Side-chain swaps in a minibinder against a DUF541 protein

A phenylalanine juts from a strand of the target, a DUF541 domain-containing protein from Chloroflexota, offering its flat ring to a binder. The site also takes in a helix bearing two leucines, and loops that contribute an arginine, a tyrosine and an isoleucine. The binder is a minibinder of 93 residues. All structures and effects on binding described here are computed predictions, not laboratory measurements.

The target sequence, which may be one domain of the protein: MTRRLLMPLAAGALAAAVLAAQPARANTMLQQNDQPFRRTVTVVGVGRATASPDIARVTLGVDIVNLRLSAALTEANRKTAAIMAALEKAGVEKKDIRTAEFNVFPQQSYGPSGPGPITGYRVINTMRVTVRDLDNAGAVLDAAINAGANTIQGLVFTIENVKAIEADAREDAMADAKARAEALASAAGAKVGRVLTISEIVSSSSPMPVFAAAPTGEGLGGGASITPGTQDVTIQVQVTYEIE

The starting binder sequence: MNEKEREVLKIMVEDYKALQEVFKQKGIKTLEEALYYHLKKFGPPKLGPEDYEEYKKIFKKRYGIEFDGERKISKEGFKKFVKDFKEIYKELE

Backbone model:
Amino acid sequence: MTRRLLMPLAAGALAAAVLAAQPARANTMLQQNDQPFRRTVTVVGVGRATASPDIARVTLGVDIVNLRLSAALTEANRKTAAIMAALEKAGVEKKDIRTAEFNVFPQQSYGPSGPGPITGYRVINTMRVTVRDLDNAGAVLDAAINAGANTIQGLVFTIENVKAIEADAREDAMADAKARAEALASAAGAKVGRVLTISEIVSSSSPMPVFAAAPTGEGLGGGASITPGTQDVTIQVQVTYEIE
Amino acid sequence: MNEKEREVLKIMVEDYKALQEVFKQKGIKTLEEALYYHLKKFGPPKLGPEDYEEYKKIFKKRYGIEFDGERKISKEGFKKFVKDFKEIYKELE
């Protein structure tokens, strides 16, 4: 009859182990409660804003070749002044005309052993023009060409103030976060309190240039009525609210 | 300096005056820098197709400046060129 000494000893060891483990787990839970305890909900709010282009930008000017350096520069300067005057007459304000490029190059032929003699001089003088009346963009281009422009890099339709769009998207993201937090808190029998933390993630796509690279010969005065390049801005905010 | 040599330098002064915006963009601040850049980048003056060889000969003979190939410019030749340029520039003021 009986291994009773072995059973009581084994039972006692198990009982002691169980009691020790329970106080250790309780202490661990108490240490977790040393953190600032707040009843919270954390959500991600998403805001989007889109806008149609409100301006057009074009780079235009002159590319002049002459045998004489001073003559090339004089002609380029004269035509540039005429172009600026024509743009202003067509309704472009001075603040919307900016020099983009001004360069002077010798023109050289290549001989059997490298560059040959200079055959002439080339002056490139271009400006970036902002057109605020999009219906007038064709007339602006025609005025520049008639005044002597022979370099046009095409029209790019864009949004001047992207930061205003970002502000709208941010406002919508915060509103969405609050609505999500209220839905979650209500489902749990709680109410949304004050904001504790906010983290913002900005994600945006630039508008694609609306056909700036197609043959510019047909693009003269072509007010493109098709403008697929709306700009989307997406803002995400991670917001933690106090509940109850 | 003979009449042809003076003519070439007068053209260089005219071109120098026309190039002021280029010098500004390149951060060129001294006359010597500007004239060295001018010779290296743009070569001898050009009034028409027939004048190039004549002006090239003048620069070679008087200043030892070659415009074919690597455009070699000696320090002594360049100093002489700058001196003559300043003289003509002053006369044209």

At the start, the binder's first helix runs from target R68, past L69, S70 and L73, to the strand carrying F102 and V104. Binder F42, in the second helix, and the loop after it meet the region around target Y121, while binder Y52, in the third helix, rests on target P117. Each mutant is made from the best design so far, called the parent, and compared with it.

V22F replaces a valine in the binder's first helix that touches target F102 and V104. The mutant ranks better and becomes the parent. The new ring keeps both neighbours and also reaches target N103. A larger hydrophobic side chain probably covers more of this strand than the short valine can.

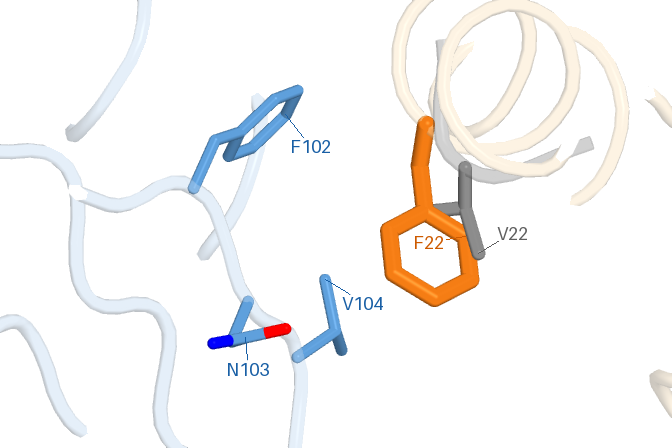
V22F beside target F102, N103 and V104, with the old side chain in gray, the new one in orange and target residues in blue. In every panel, a dashed line is a polar contact in that particular model; some don't hold up in repeat predictions, and the text doesn't count them.

F42W changes a second-helix ring that sits among target L69, V104, P106 and Y121, with its backbone hydrogen-bonded to Y121. The ranking is about the same, and the parent stays. Tryptophan keeps those neighbours and hydrogen-bonds to the backbone of target V104. Backbone bonds from binder positions 42 and 44 to target Y121 give way to one from binder K46, and binder I11 meets target R68. The gains and losses may simply cancel.

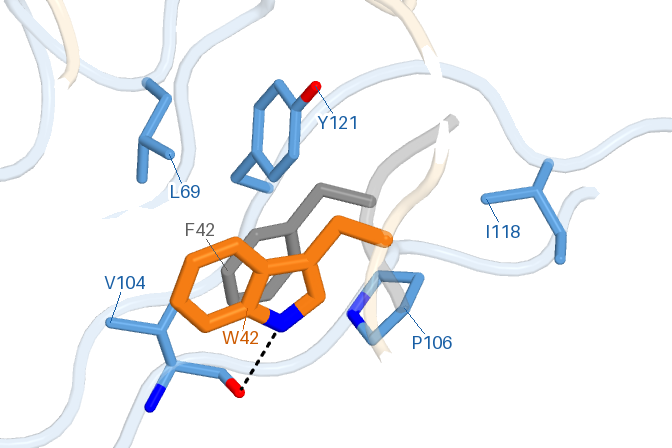
F42W among target L69, V104, P106, I118 and Y121.

L47E puts an acid in place of a binder loop leucine that lies against target R68. The predicted effect is strongly negative, so leucine stays. The mutant has no reliable placement on the target, leaving no contacts to explain the drop. Glutamate might seem a natural partner for arginine, but opposite charges are evidently not enough here.

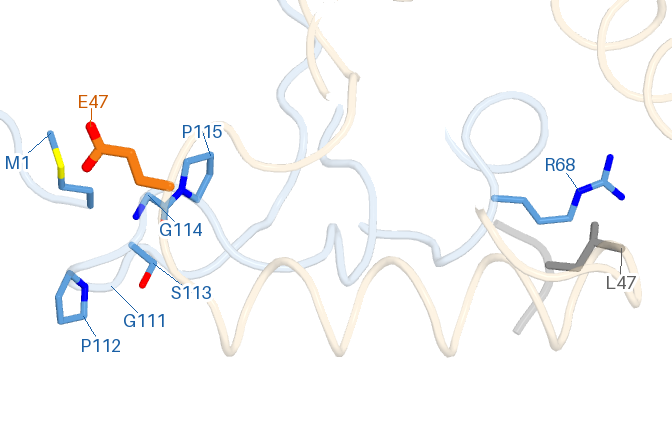
L47E laid onto the parent's pose, near target M1, R68 and G111 to P115.

L19V shortens a first-helix leucine that contacts target L69 and L73. This mutant ranks far lower and is dropped. No dependable bound arrangement emerges. Valine is still hydrophobic, but it has less reach and suits a helix less well, and either could undermine the packing against the target's leucines.

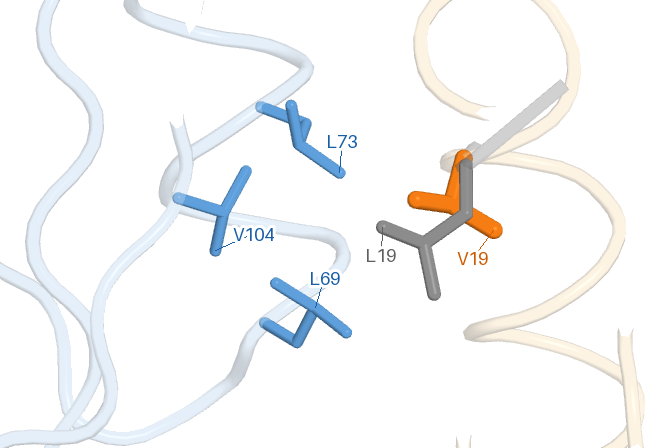
L19V with target L69, L73 and V104.

L47K gives a positive charge to the binder loop position where leucine leans on target R68. The swap is expected to reduce affinity sharply and is not kept. How this mutant would sit on the target is uncertain. Since both charges fare badly in this parent, repulsion from the arginine cannot be the whole reason; the loop, as it stands, may depend on leucine's nonpolar contact.

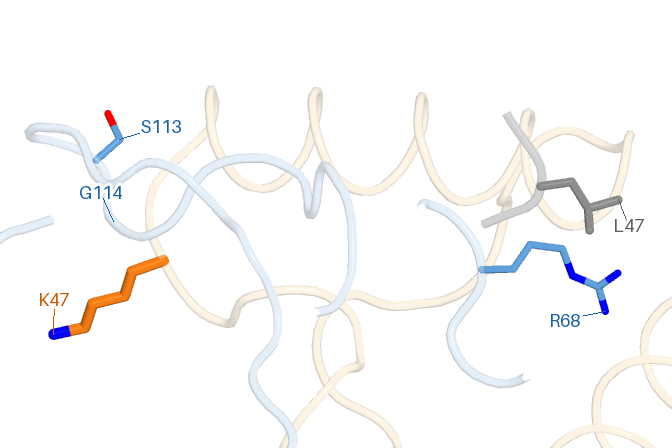
L47K laid onto the parent's pose, near target R68, S113 and G114.

Q25Y exchanges a first-helix glutamine, resting on target F102, for an aromatic residue. The predicted effect is positive, and the swap joins V22F in the parent. Tyrosine stays on target F102 and extends to T99, while binder E21 eases away from F102. The broad ring, about one helical turn from binder F22, likely lengthens the aromatic surface laid along the strand.

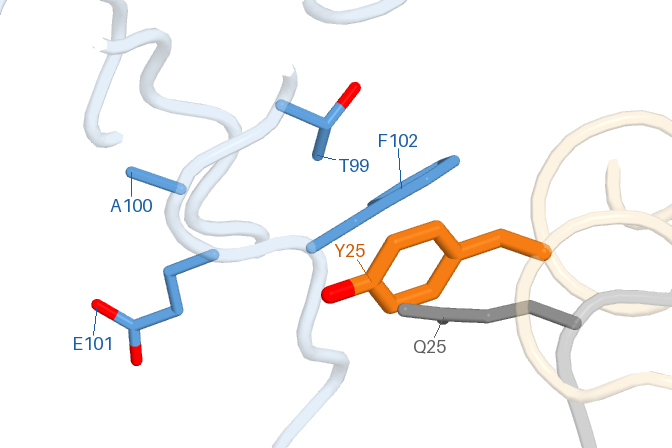
Q25Y beside target T99, A100, E101 and F102.

L19H brings a polar ring to the first helix in place of a leucine that now touches target L73. It ranks far worse than the parent, which is retained. The prediction cannot settle on a trustworthy complex. Taken with the valine mutant, this suggests that the position needs both leucine's shape and its hydrophobic character.

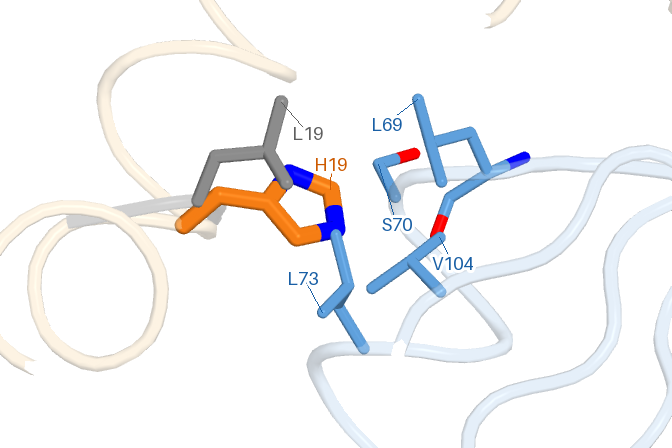
L19H laid onto the parent's pose, with target L69, S70, L73 and V104.

E21P replaces a first-helix glutamate that only grazes target N77 and F102. The predicted effect is neutral, and the swap is not carried forward. Proline sits more closely against both residues, but the hydrogen bonds from binder K26 to target N103 and from the binder F42 backbone to target Y121 disappear. Closer packing may be offset by those losses, or by the strain proline usually brings to a helix.

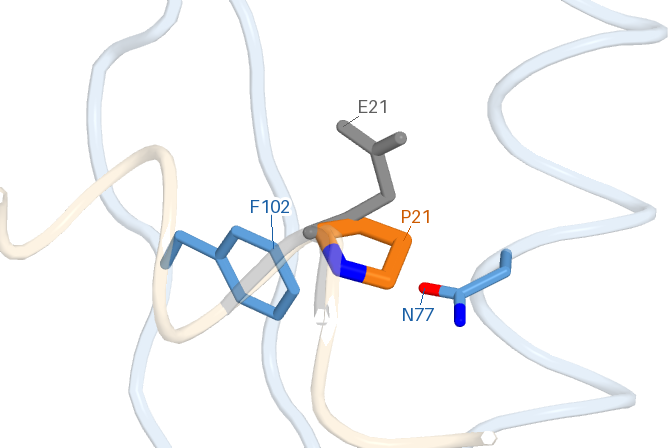
E21P next to target N77 and F102.

D15E lengthens a first-helix aspartate that touches target L69 and hydrogen-bonds to the backbone of target S70. The mutant ranks level with the parent, so aspartate remains. Glutamate keeps the L69 contact without the hydrogen bond. Binder E14 also loses its salt bridge to target R68, while binder F42 gains contact with target P106. These polar links appear dispensable, or are compensated by the added packing.

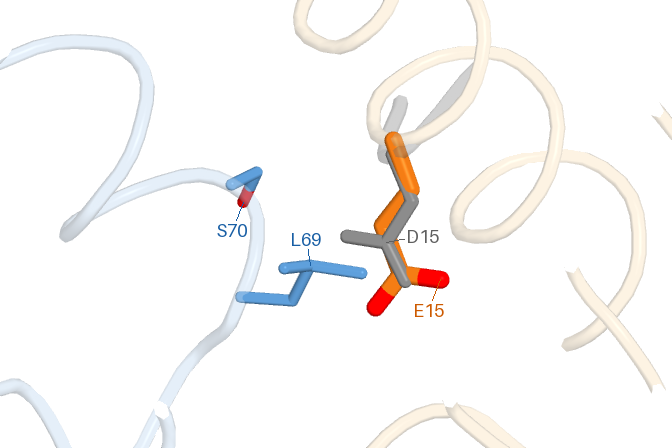
D15E beside target L69 and S70.

K46S trims a binder loop lysine that lies along target L67, I118 and T119 and hydrogen-bonds to the I118 backbone. This swap is expected to enhance affinity, and the mutant takes over as parent. Serine keeps both the bond and the packing at I118 but gives up the other neighbours. Binder P49 now meets target P117, and the binder F42 backbone loses its bond to target Y121. A small side chain may let the two loops settle together while sparing the cost of ordering a long, flexible lysine.

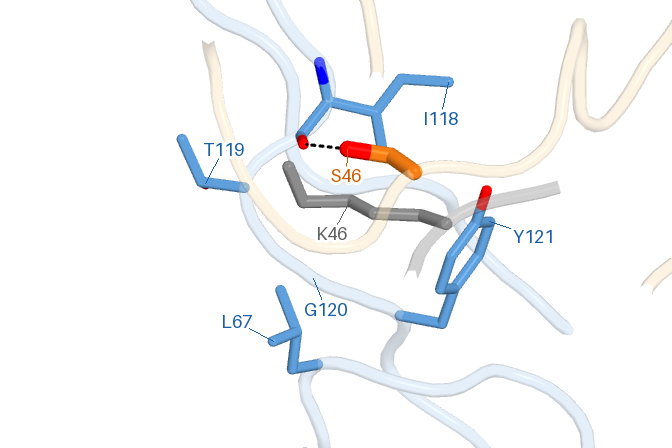
K46S with target L67, I118, T119, G120 and Y121.

E21P comes up again in the parent that carries S46, where the glutamate still just brushes target N77 and F102. The ranking hardly moves, and glutamate is kept. Proline again packs against both. This time binder F42 trades target L69 for P106, and binder P44 loses its backbone bond to target Y121, which looks like a rearrangement with no net benefit.

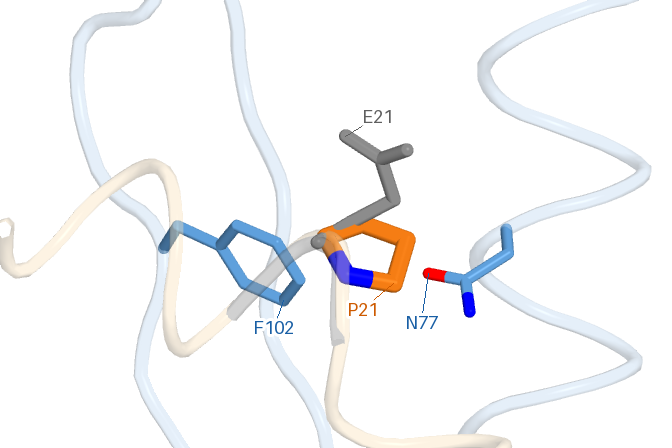
E21P in the later parent, with target N77 and F102.

S74P alters a binder loop serine that has no lasting contact with the target. Predicted affinity is essentially unchanged, as is the parent. Proline makes no steady contact either, although binder F42 loses touch with target L69. Any stiffening of this loop seems to matter little to the interface.

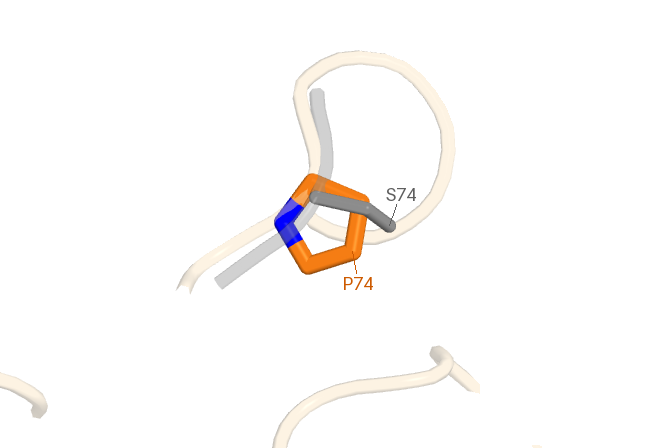
S74P in the binder, with no target residue near enough to draw.

L47P places proline in the binder loop where leucine lies against target R68. The mutant ranks about even with the parent and is set aside. Proline makes only glancing contact with the arginine, so leucine's packing there appears unnecessary in this parent.

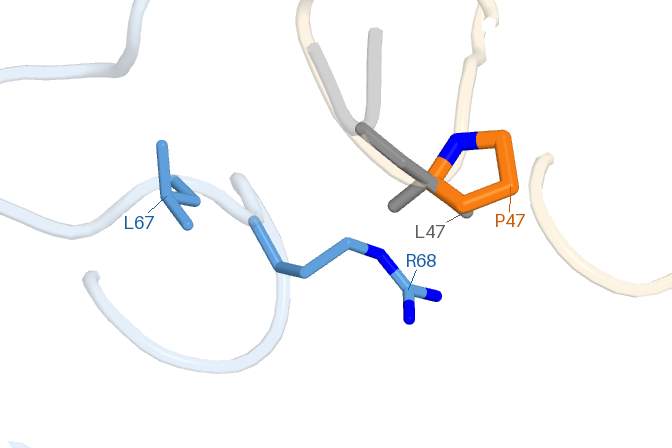
L47P near target L67 and R68.

L47R swaps the same leucine, still touching target R68, for arginine. The predicted effect is negligible, and leucine stays. The two arginines pack together despite their like charges, and binder F42 loses contact with target L69. The contacts do not explain why arginine and proline are tolerated when glutamate and lysine are so costly. The parent has acquired Y25 and S46 in between and may be more forgiving, but no mutant separates that from the choice of side chain.

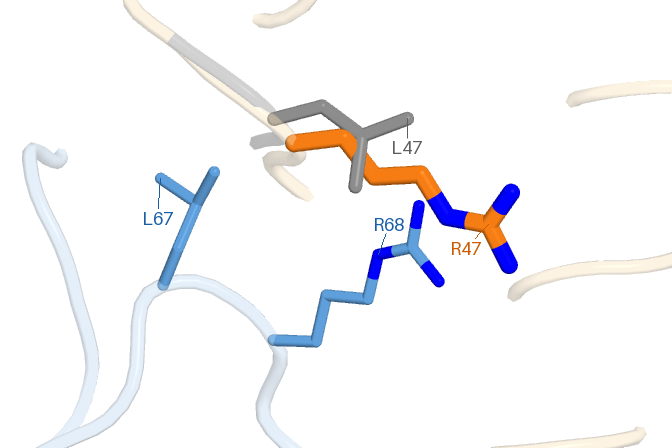
L47R beside target L67 and R68.

E14D shortens the first-helix glutamate that forms a salt bridge with target R68. It ranks neither higher nor lower to any real degree, and the parent is unchanged. Aspartate only skims target R68 and S70. As with D15E, the bridge goes at no evident cost, perhaps because water competes well for such charged groups.

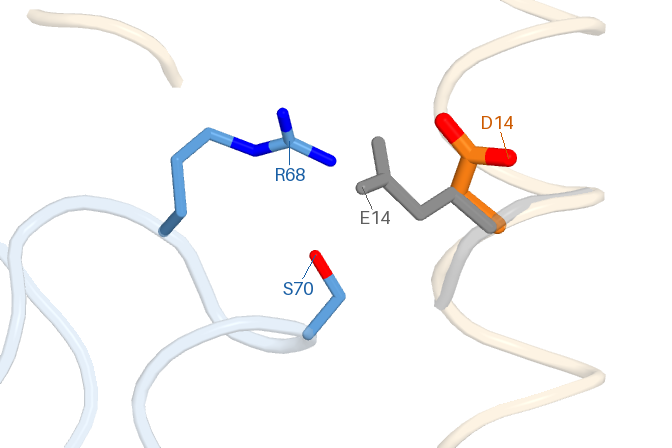
E14D with target R68 and S70.

A18F enlarges a first-helix alanine that sits against target S70 and L73, its backbone hydrogen-bonded to target N77. The swap is expected to reduce affinity greatly and is discarded. Phenylalanine still touches S70 and L73, but the bond to N77 is gone. The two helices probably approach too closely here to take a ring without being pushed out of alignment.

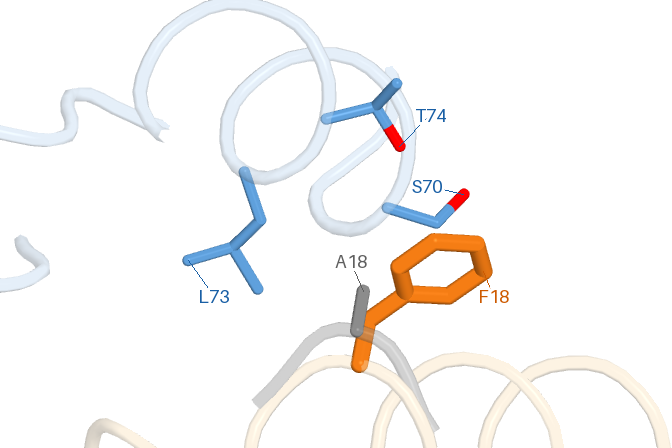
A18F next to target S70, L73 and T74.

F67Y adds a hydroxyl to a binder loop phenylalanine that has only faint contact with target P115. With no appreciable change in rank, the parent stands. Tyrosine's contact with that proline is just as faint, and the hydroxyl apparently finds no partner on the target.

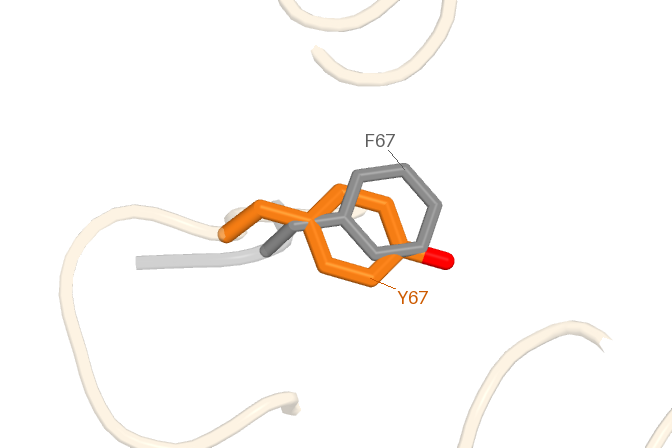
F67Y in the binder, with no target residue close enough to be shown.

F22H replaces the first-helix phenylalanine that covers target F102, N103 and V104. The mutant ranks lower, so phenylalanine is retained. Histidine touches the same residues and adds a hydrogen bond to the backbone of target F102. That bond probably does not repay the cost of burying a smaller, more polar ring. Phenylalanine outranks both valine and histidine, which points to broad hydrophobic surface as what counts here.

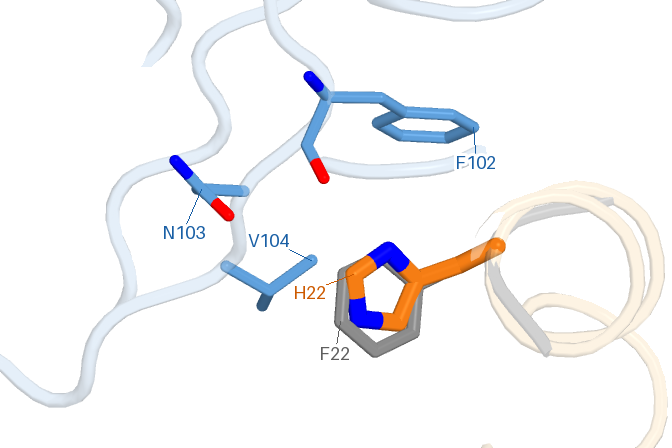
F22H beside target F102, N103 and V104.

The best design overall carries V22F, Q25Y and K46S. It ranks far better than the start, and its interface is predicted with confidence.

Its sequence: MNEKEREVLKIMVEDYKALQEFFKYKGIKTLEEALYYHLKKFGPPSLGPEDYEEYKKIFKKRYGIEFDGERKISKEGFKKFVKDFKEIYKELE

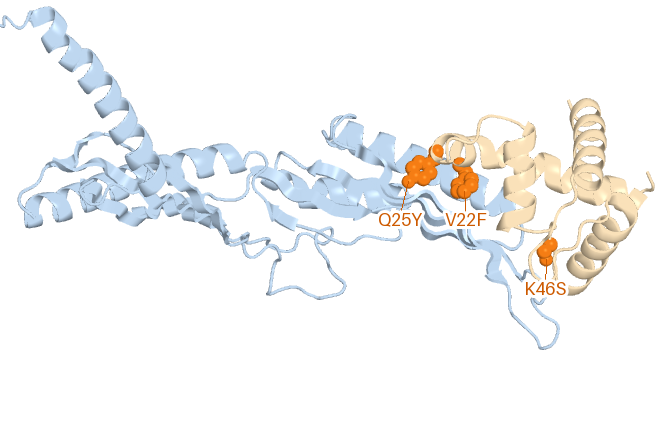
The whole final complex, with the target in pale blue, the binder in pale orange and side chains that differ from the start as orange spheres.

Against this target, the predictions favor a first helix that lays aromatic rings along the strand: phenylalanine at binder position 22 over target F102, N103 and V104, and tyrosine at 25 over target T99 and F102. Facing the target's helix around L73, they favor a small alanine at binder position 18 and leucine at 19. In the binder loop, they prefer a short serine at 46 that keeps its hydrogen bond to the backbone of target I118. An aromatic residue at binder position 42, either phenylalanine or tryptophan, covers target L69 and V104. Binder P49 and Y52 rest on target P117, though no swap tests them.

The predictions accept either acid at binder positions 14 and 15, and are indifferent to the swaps tried at 21, 67 and 74. They argue against bulk at 18, a shorter or polar residue at 19, and a polar ring at 22. At binder position 47, leucine is the safest predicted choice, since glutamate and lysine rank far worse in an earlier parent, while proline and arginine merely match it in a later one.